The target is a DUF3090 domain-containing protein from Chloroflexota.

Target sequence: MLIEIKPADHLIAGCIGEPGDRTFYIQTAKLDEIVTLLCEKFQVQQLANAIQDFIDKMYDKDSTINISDIDQNSDQLKFMVPLEPLFRVGEIGIGYDEKDELMFLRISKLASDDEYLEDDFEHVTVRIWATVEKMYHMAKEGQLSVAGGRPICGNCMQPIDPHGHFCPKSNGHQ

Starting nanobody (VHH), numbered sequentially rather than by an antibody scheme: QVQLQESGGGLVQAGGSLRLSCAASGSDGPFNGMGWYRQAPGKQREFVAISYREDIYYAGSVKGRFTISRDNAKNTVYLQMNSLEPEDTAVYYCNVRLGIYAYWGQGTQVTVSA

The two are predicted to dock like this:
Amino acid sequence: MLIEIKPADHLIAGCIGEPGDRTFYIQTAKLDEIVTLLCEKFQVQQLANAIQDFIDKMYDKDSTINISDIDQNSDQLKFMVPLEPLFRVGEIGIGYDEKDELMFLRISKLASDDEYLEDDFEHVTVRIWATVEKMYHMAKEGQLSVAGGRPICGNCMQPIDPHGHFCPKSNGHQ
Amino acid sequence: QVQLQESGGGLVQAGGSLRLSCAASGSDGPFNGMGWYRQAPGKQREFVAISYREDIYYAGSVKGRFTISRDNAKNTVYLQMNSLEPEDTAVYYCNVRLGIYAYWGQGTQVTVSA
Repeated sequence: MLIEIKPADHLIAGCIGEPGDRTFYIQTAKLDEIVTLLCEKFQVQQLANAIQDFIDKMYDKDSTINISDIDQNSDQLKFMVPLEPLFRVGEIGIGYDEKDELMFLRISKLASDDEYLEDDFEHVTVRIWATVEKMYHMAKEGQLSVAGGRPICGNCMQPIDPHGHFCPKSNGHQ
Repeated sequence: QVQLQESGGGLVQAGGSLRLSCAASGSDGPFNGMGWYRQAPGKQREFVAISYREDIYYAGSVKGRFTISRDNAKNTVYLQMNSLEPEDTAVYYCNVRLGIYAYWGQGTQVTVSA
């Protein structure tokens, strides 16, 4: 089963919940069609890194893709209801279509063992098409959510606790 | 192709400990992440722990009881499992990350008896 969102009007990666009990999601929408996917914290970081690497490679290959025109201060992105996830994220693929000038994500349901695949396992994939700018902002917002919304130490790239932060990169940052 | 060799599974009494290991070979690139998922009978596969780049991530149900560690020189990830409970019984799958790609081991059975 393939679900296409082309183009995405809304694309966000982030979390909801209290510190220490946060749930991470990828959400996309086109008009009234909302797709919410459940993922792990590390997967949001992985996606953010992969999107940035992909954009950097696109820019190196075609300098007419001007990343400096992307607004570095995006509008606040908010999750939409309903928040019930369609599935838990397993695999993510990234691509770019020069004809449509859109990036896409191909996100598949987390696989189970062969017994589940033979019995009732439904192969579900969501393909999300968005502008380079929307992908960039999703990745940036996702990275901030992984950091827990606290200030990030510029030296070790870890969140700064209001009452103390021990920098493992040995500068003694407090 | 990436090849994964898992070891360390077995049968242990509740409150006991086990240490899993997984060695990865067959790739020229450094692995961004190495970690573990598990699947209990009749349940969906679930995340356990991963060492990804400079960070370590745990599922809430194992935090404080399980410790992940990594030897980059040997491309090997370890999962020290302490204070094991019967609900930790599952097949544990090694999972390694290279860029956005994920690779899976065949799994090793962990059984925790009451």

All structures here are computer models, and every effect on binding is predicted from them rather than measured.

## Trial 1: positions 97 and 100

The binder's CDR3 takes R to S at position 97 and I to F at position 100. R97 rests against target F42 and hydrogen-bonds to target Q46. I100 contacts target Q46, A50 and I92, and its backbone also bonds to that glutamine.

Predicted affinity is severely compromised relative to the starting design, which is the reference until something beats it. The variant has no reliable docked position. Lost arginine contacts or a crowded phenyl ring could each be responsible.

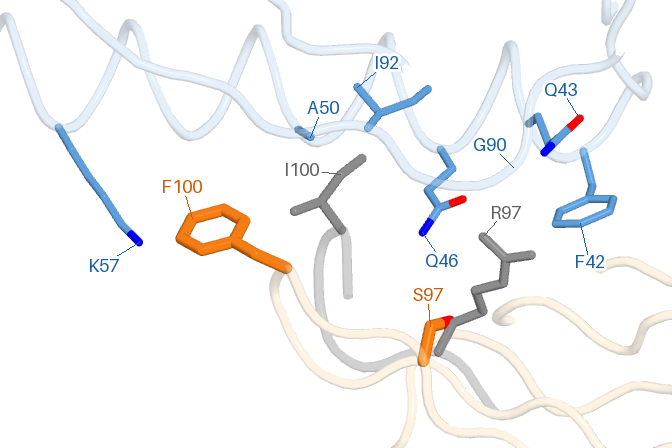
R to S at 97 and I to F at 100, overlaid on the reference pose, with old side chains gray, new ones orange and target residues, including F42, Q46 and I92, blue. Each close-up shows one of several predicted models, with close polar atoms joined by dashes; the discussion ignores those that don't recur across predictions.

## Trial 2: positions 99 and 100

The mutations are G to P at position 99 and I to V at position 100. Both CDR3 residues hydrogen-bond to target Q46 through their backbones.

With the reference as the baseline, the pair sharply lowers predicted affinity, and no clear binding mode emerges. Proline restricts the backbone and lacks an amide hydrogen, while valine has less reach toward target A50 and I92, so either may hurt.

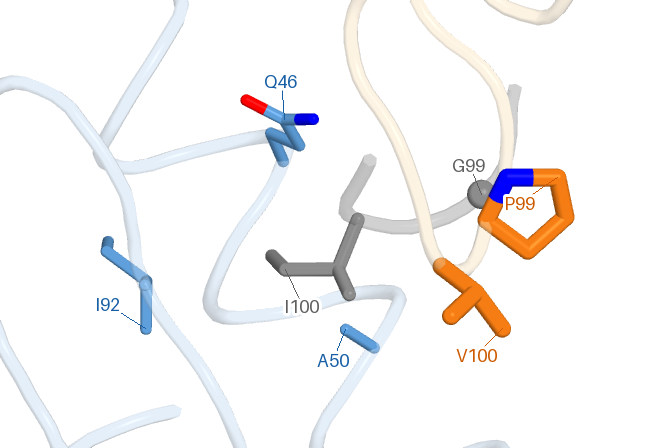
G to P at 99 and I to V at 100, overlaid near target Q46, A50 and I92.

## Trial 3: positions 52 and 97

This trial combines Y to R at position 52 with R to L at position 97. Y52, in CDR2, lies along the target helix at Q45 and Q46 and hydrogen-bonds to its N49. R97 engages target F42 and Q46.

The computed call is far worse. The complex is too uncertain to read contacts from, but disturbing two residues on the same helix plausibly removes too much support.

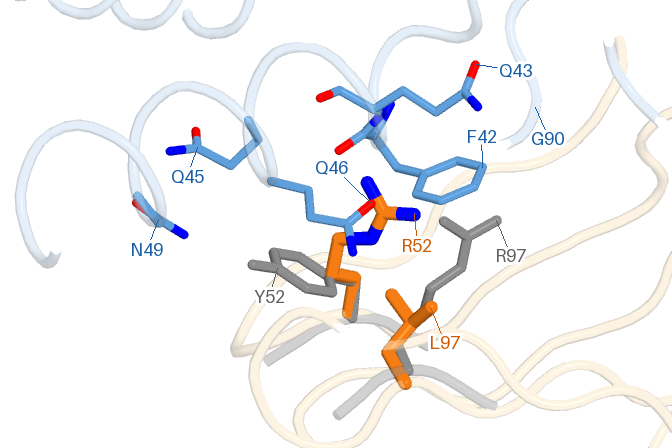
Y to R at 52 and R to L at 97, overlaid near target F42, Q45, Q46 and N49.

## Trial 4: positions 55 and 102

Next come D to S at position 55 in CDR2 and A to N at position 102 in CDR3. D55 has no consistent target contact, and A102 only grazes target E91.

This variant is expected to bind much more weakly than the reference. It cannot be placed with confidence, and the sparse original contacts do not explain why.

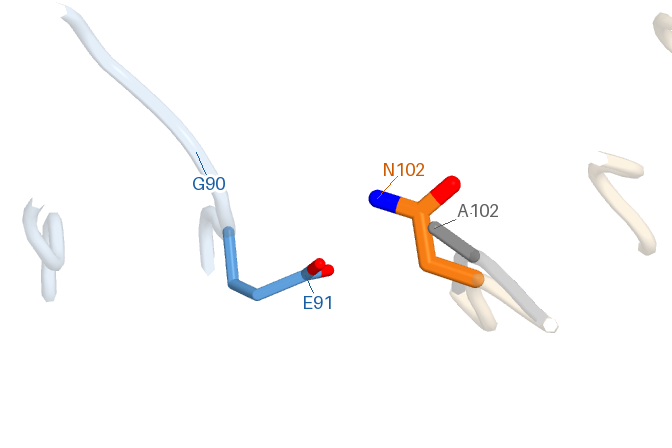
A to N at 102, overlaid near target G90 and E91.

## Trial 5: position 57

The lone mutation is Y to S at position 57, where the CDR2 tyrosine leans on target K41 and F42.

According to the prediction, it makes the binder much worse at holding the target. No dependable pose results, and serine is probably too small to replace the ring's packing.

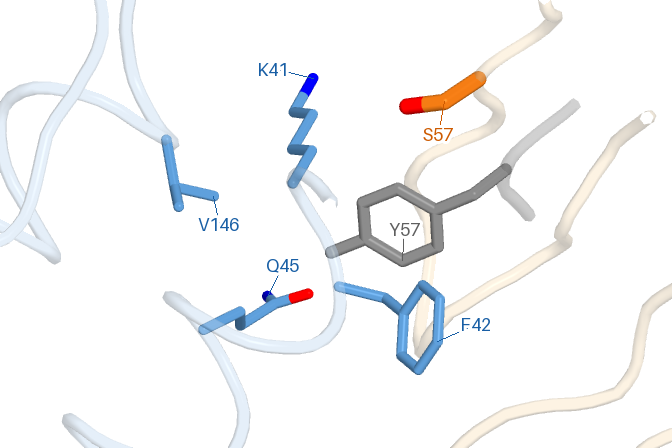
Y to S at 57 beside target K41, F42 and Q45.

## Trial 6: position 101

Here the mutation is Y to E at position 101, a CDR3 residue with no regular target contact.

Predicted affinity is improved, and this variant becomes the reference. E101 makes no steady contact either, although binder framework residue Q39 gains a hydrogen bond to target S112. The benefit may be indirect, through loop shape or overall charge, but the contacts do not settle it.

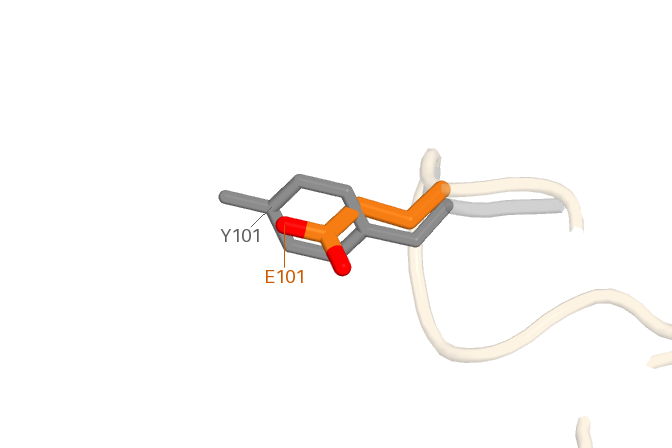
Y to E at 101, with no target residue near enough to draw.

## Trial 7: positions 50 and 97

I to L at position 50, in CDR2, accompanies R to V at position 97. Both original residues press against target F42, and R97 also bonds to target Q46.

Against the reference, the pair greatly lowers modelled affinity and leaves the docking unresolved. Valine probably cannot span the distance arginine does, though the reshaped side chain at 50 may contribute.

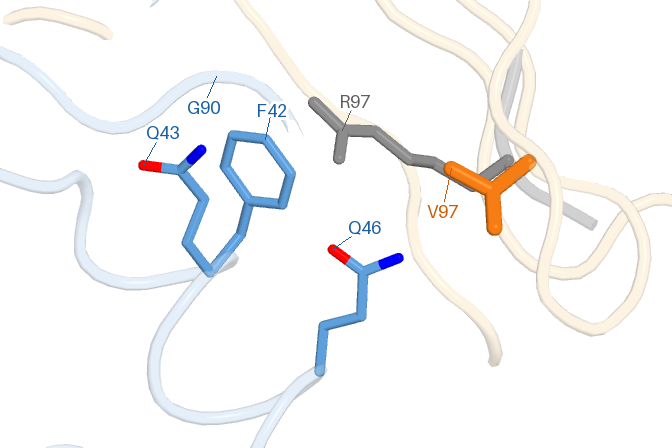
R to V at 97, overlaid near target F42 and Q46.

## Trial 8: positions 50 and 100

The mutations are I to A at position 50 and I to Y at position 100. I50 touches target F42, while I100 sits against target Q46, A50 and I92.

The predicted call is much worse, with no trustworthy pose. Alanine may leave a gap and tyrosine may overfill its site, but this trial cannot separate the two.

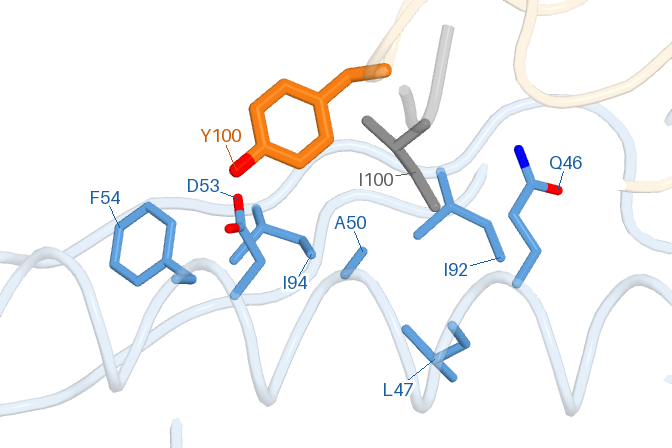
I to Y at 100, overlaid near target Q46, A50, I92 and I94.

## Trial 9: positions 57 and 102

Y to T at position 57 is paired with A to E at position 102. Y57 covers target K41 and F42, and A102 brushes target E91.

Binding is expected to be far weaker than for the reference, and no convincing complex forms in the model. Threonine may lose the ring's packing, and the new glutamate could repel target E91.

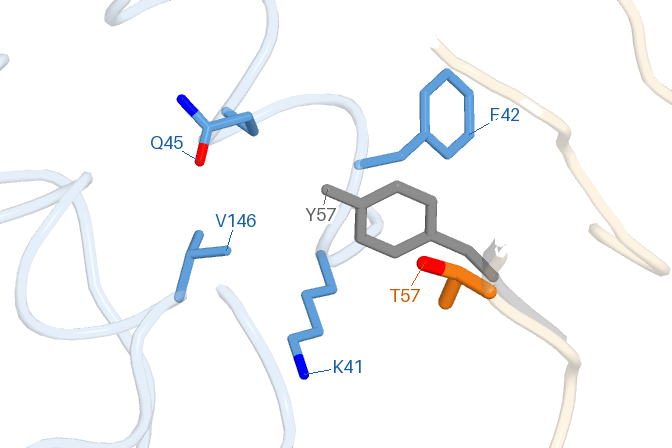
Y to T at 57, overlaid near target K41 and F42.

## Trial 10: positions 57 and 100

This trial makes Y to N at position 57 and I to L at position 100. The tyrosine contacts target K41 and F42, and the isoleucine contacts target Q46, A50 and I92.

The prediction has the binder holding the target better, so both mutations join the reference. N57 still touches target K41 and hydrogen-bonds to the backbone of target F42. L100 loses the backbone bond to target Q46, but keeps the packing and extends it to target I94.

Elsewhere, the backbone of binder R45 gains a bond to target S112 as binder Q39 loses one. Binder Y52 picks up contact with target F42 as binder Y37 drops it, and Y52 gives up its bond to target N49. Better hydrophobic fit at 100 is plausible, but this trial alone cannot assign credit.

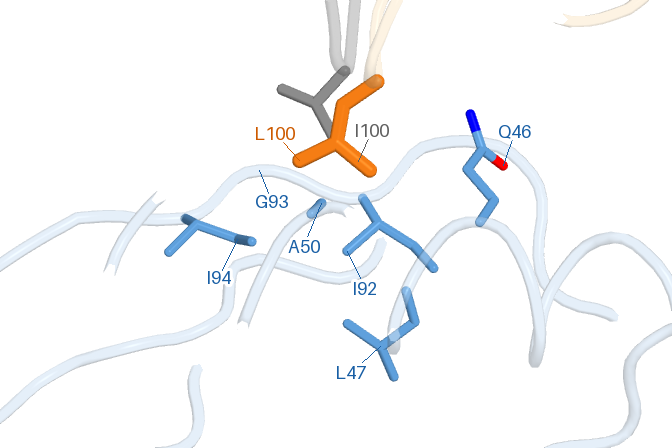
I to L at 100 among target Q46, A50, I92 and I94.

## Trial 11: position 57

N to Y at position 57 replaces the asparagine that touches target K41 and bonds to the backbone of target F42.

Predicted affinity is essentially unaltered, so N57 stays. Tyrosine again rests on both target residues. Binder Y37 and Y52 return to their earlier contacts, and the backbone of binder R45 adds a bond to target R88. Ring packing and the asparagine's bond seem roughly interchangeable, which points to L100 as the source of the previous gain.

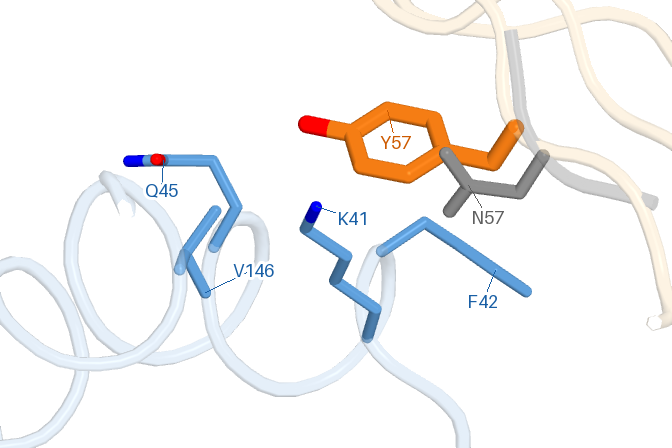
N to Y at 57 beside target K41 and F42.

## Trial 12: position 97

R to S at position 97 now comes alone, replacing the side chain that meets target F42 and Q46.

Relative to the reference, it lowers computed affinity drastically, and the binder has no well-defined placement. Serine is enough to do this without any mutation at 100, probably because it is too short to reach either target residue.

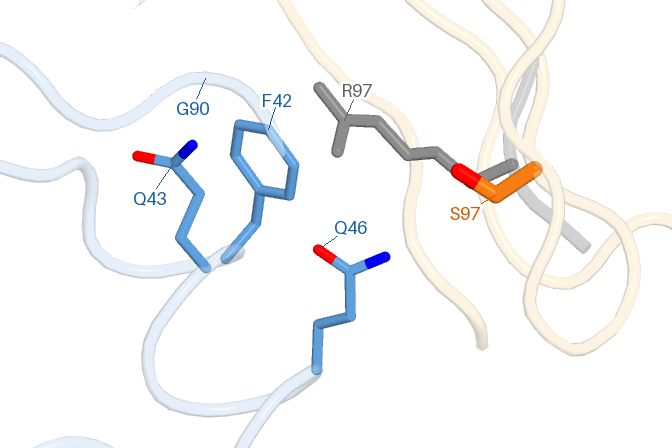
R to S at 97, overlaid near target F42 and Q46.

## Trial 13: position 100

The mutation is L to S at position 100, where leucine nestles against target Q46, A50, I92 and I94.

The modelled call is far worse, without a credible pose. A small polar side chain presumably leaves this largely hydrophobic patch uncovered.

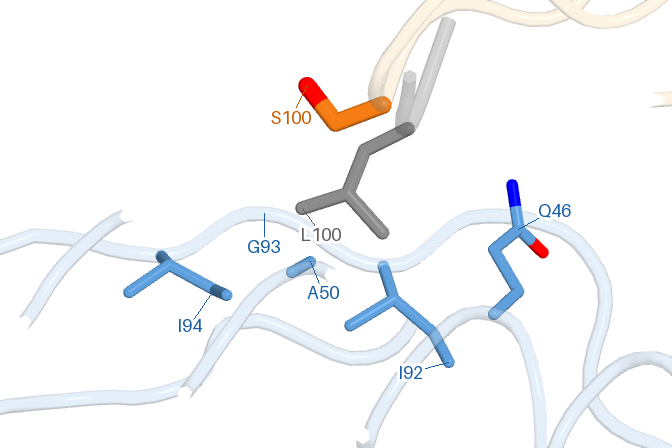
L to S at 100, overlaid near target A50, I92 and I94.

## Trial 14: position 55

D to N at position 55 neutralizes a residue that only skims target Q45 in the reference.

The variant is expected to show much weaker binding, and its docking is uncertain. So light a contact does not explain the loss. Both replacements tried here remove a negative charge, so electrostatics is a possible cause.

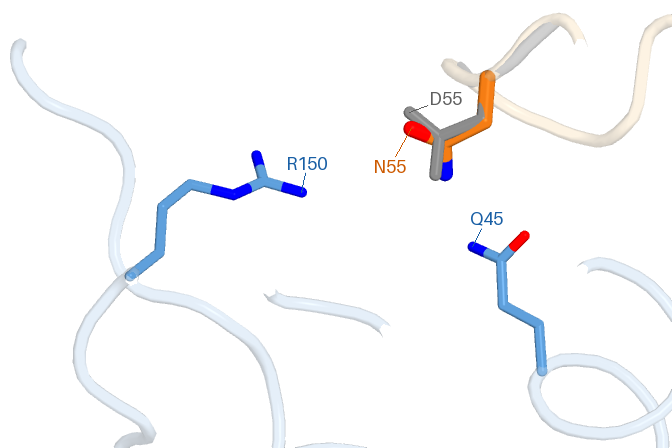
D to N at 55, overlaid near target Q45 and R150.

## Trial 15: positions 52 and 53

CDR2 takes Y to F at position 52 and R to K at position 53. Y52 lies against target F42, Q45 and Q46, while R53 lightly touches target N49.

According to the prediction, the binder becomes worse at holding the target. F52 keeps the same packing partners, and K53 grazes target Q45 and N49. The missing hydroxyl or guanidinium may reduce hydrogen-bonding options, but the contacts change too little to say.

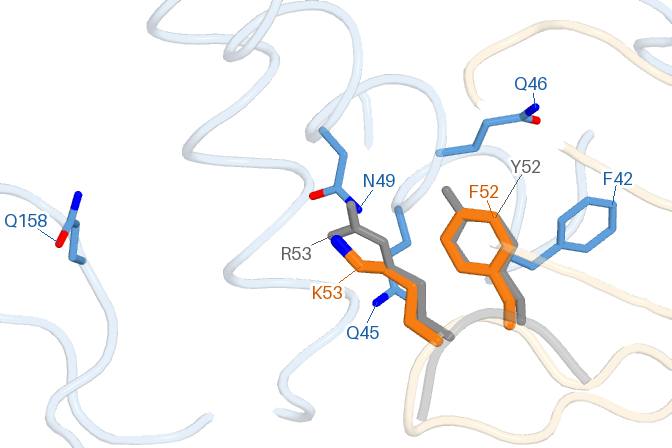
Y to F at 52 and R to K at 53 beside target F42, Q45, Q46 and N49.

## Trial 16: position 97

R to Y at position 97 replaces the arginine that lies against target F42 and hydrogen-bonds to target Q46.

Predicted affinity is improved, and Y97 enters the reference. It packs against both target residues without the hydrogen bond. Reach and contact area therefore seem more important than positive charge, consistent with the poor predictions for variants carrying the shorter serine, valine or leucine.

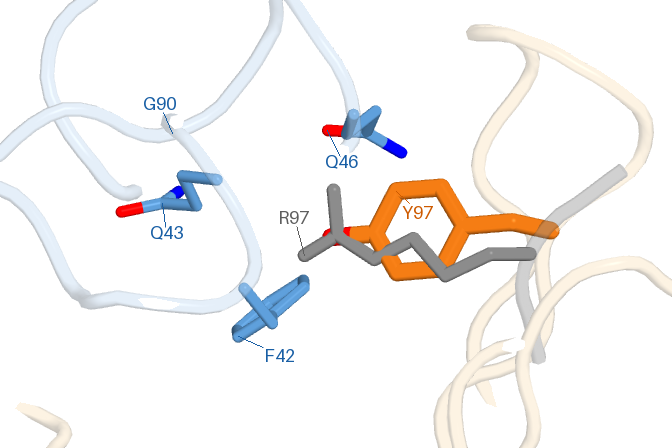
R to Y at 97 beside target F42 and Q46.

## Trial 17: position 57

N to L at position 57 puts a similarly sized nonpolar residue where asparagine contacts target K41 and the backbone of target F42.

With the reference as the baseline, this lowers predicted affinity. Leucine keeps the lysine contact but cannot make the hydrogen bond, and apparently offers nothing like tyrosine's packing against target F42 in exchange.

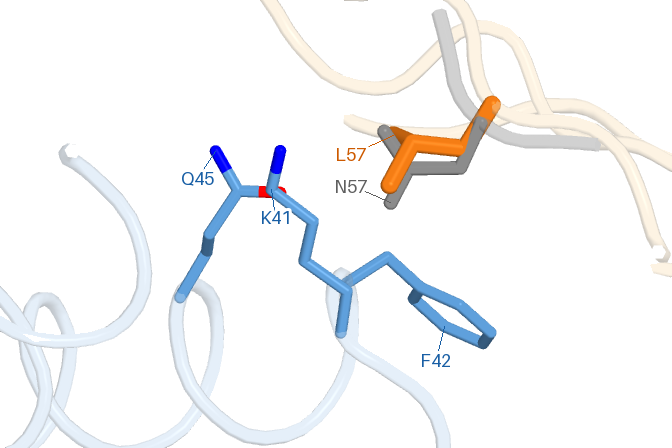
N to L at 57 beside target K41, F42 and Q45.

## Trial 18: position 102

A to S at position 102 adds a hydroxyl to a residue that just reaches target E91.

The computed call is no real difference, so A102 stays. Serine hydrogen-bonds to that glutamate, but the bond may only repay the cost of displacing water.

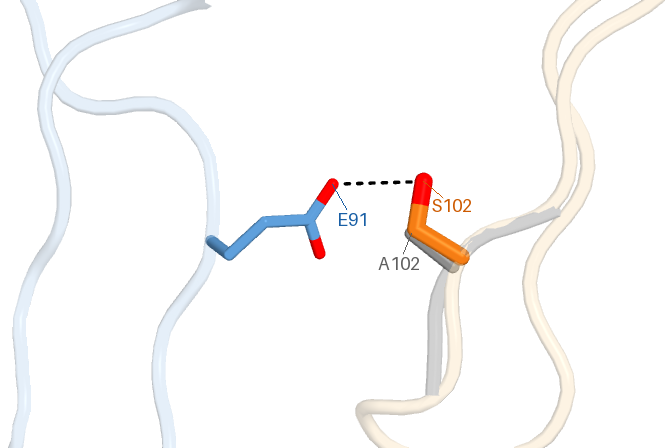
A to S at 102 beside target E91.

## What the target wants

The best design is the one from trial 16, carrying Y to N at position 57, R to Y at 97, I to L at 100 and Y to E at 101. It is predicted to bind far better than the start, with a confidently modelled interface.

Final sequence: QVQLQESGGGLVQAGGSLRLSCAASGSDGPFNGMGWYRQAPGKQREFVAISYREDINYAGSVKGRFTISRDNAKNTVYLQMNSLEPEDTAVYYCNVYLGLEAYWGQGTQVTVSA

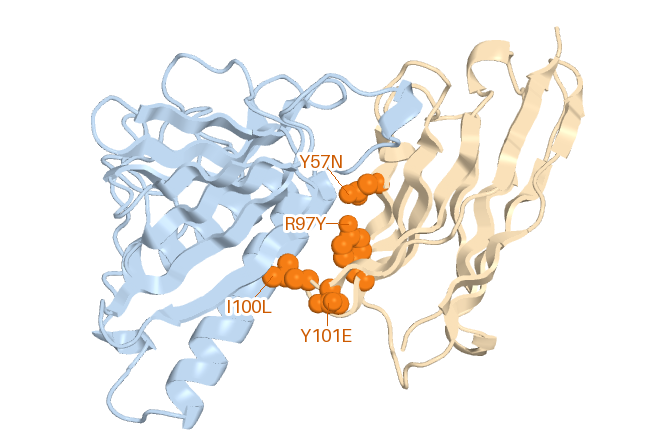
The whole final complex, with the target pale blue, the binder pale orange and the mutated side chains as orange spheres.

The predictions favor a binder that surrounds target F42 and Q46. Binder F47, I50, Y52 and Y97 cluster around the phenylalanine, while Y52, Y97, L100 and the G99 backbone meet the glutamine. Binder framework residues Y37, Q39, R45 and W104 add contacts along the target's L110 to D113 loop, though none was mutated.

On the binder, the models prefer a long or broad side chain at 97, with tyrosine the best tried, and leucine at 100 to cover target A50, I92 and I94. Position 57 suits either asparagine's hydrogen bond or tyrosine's ring. D55 and E101 are favored for less clear reasons, although D55 hydrogen-bonds to target Q45 in the final model. Position 102 accepts alanine or serine.

The predictions argue against serine at 57, 97 or 100, leucine at 57, asparagine at 55, and the combination of F52 with K53. Proline at 99, aromatics at 100, substitutions at 50 and asparagine or glutamate at 102 also look risky, but each was tried only alongside another mutation.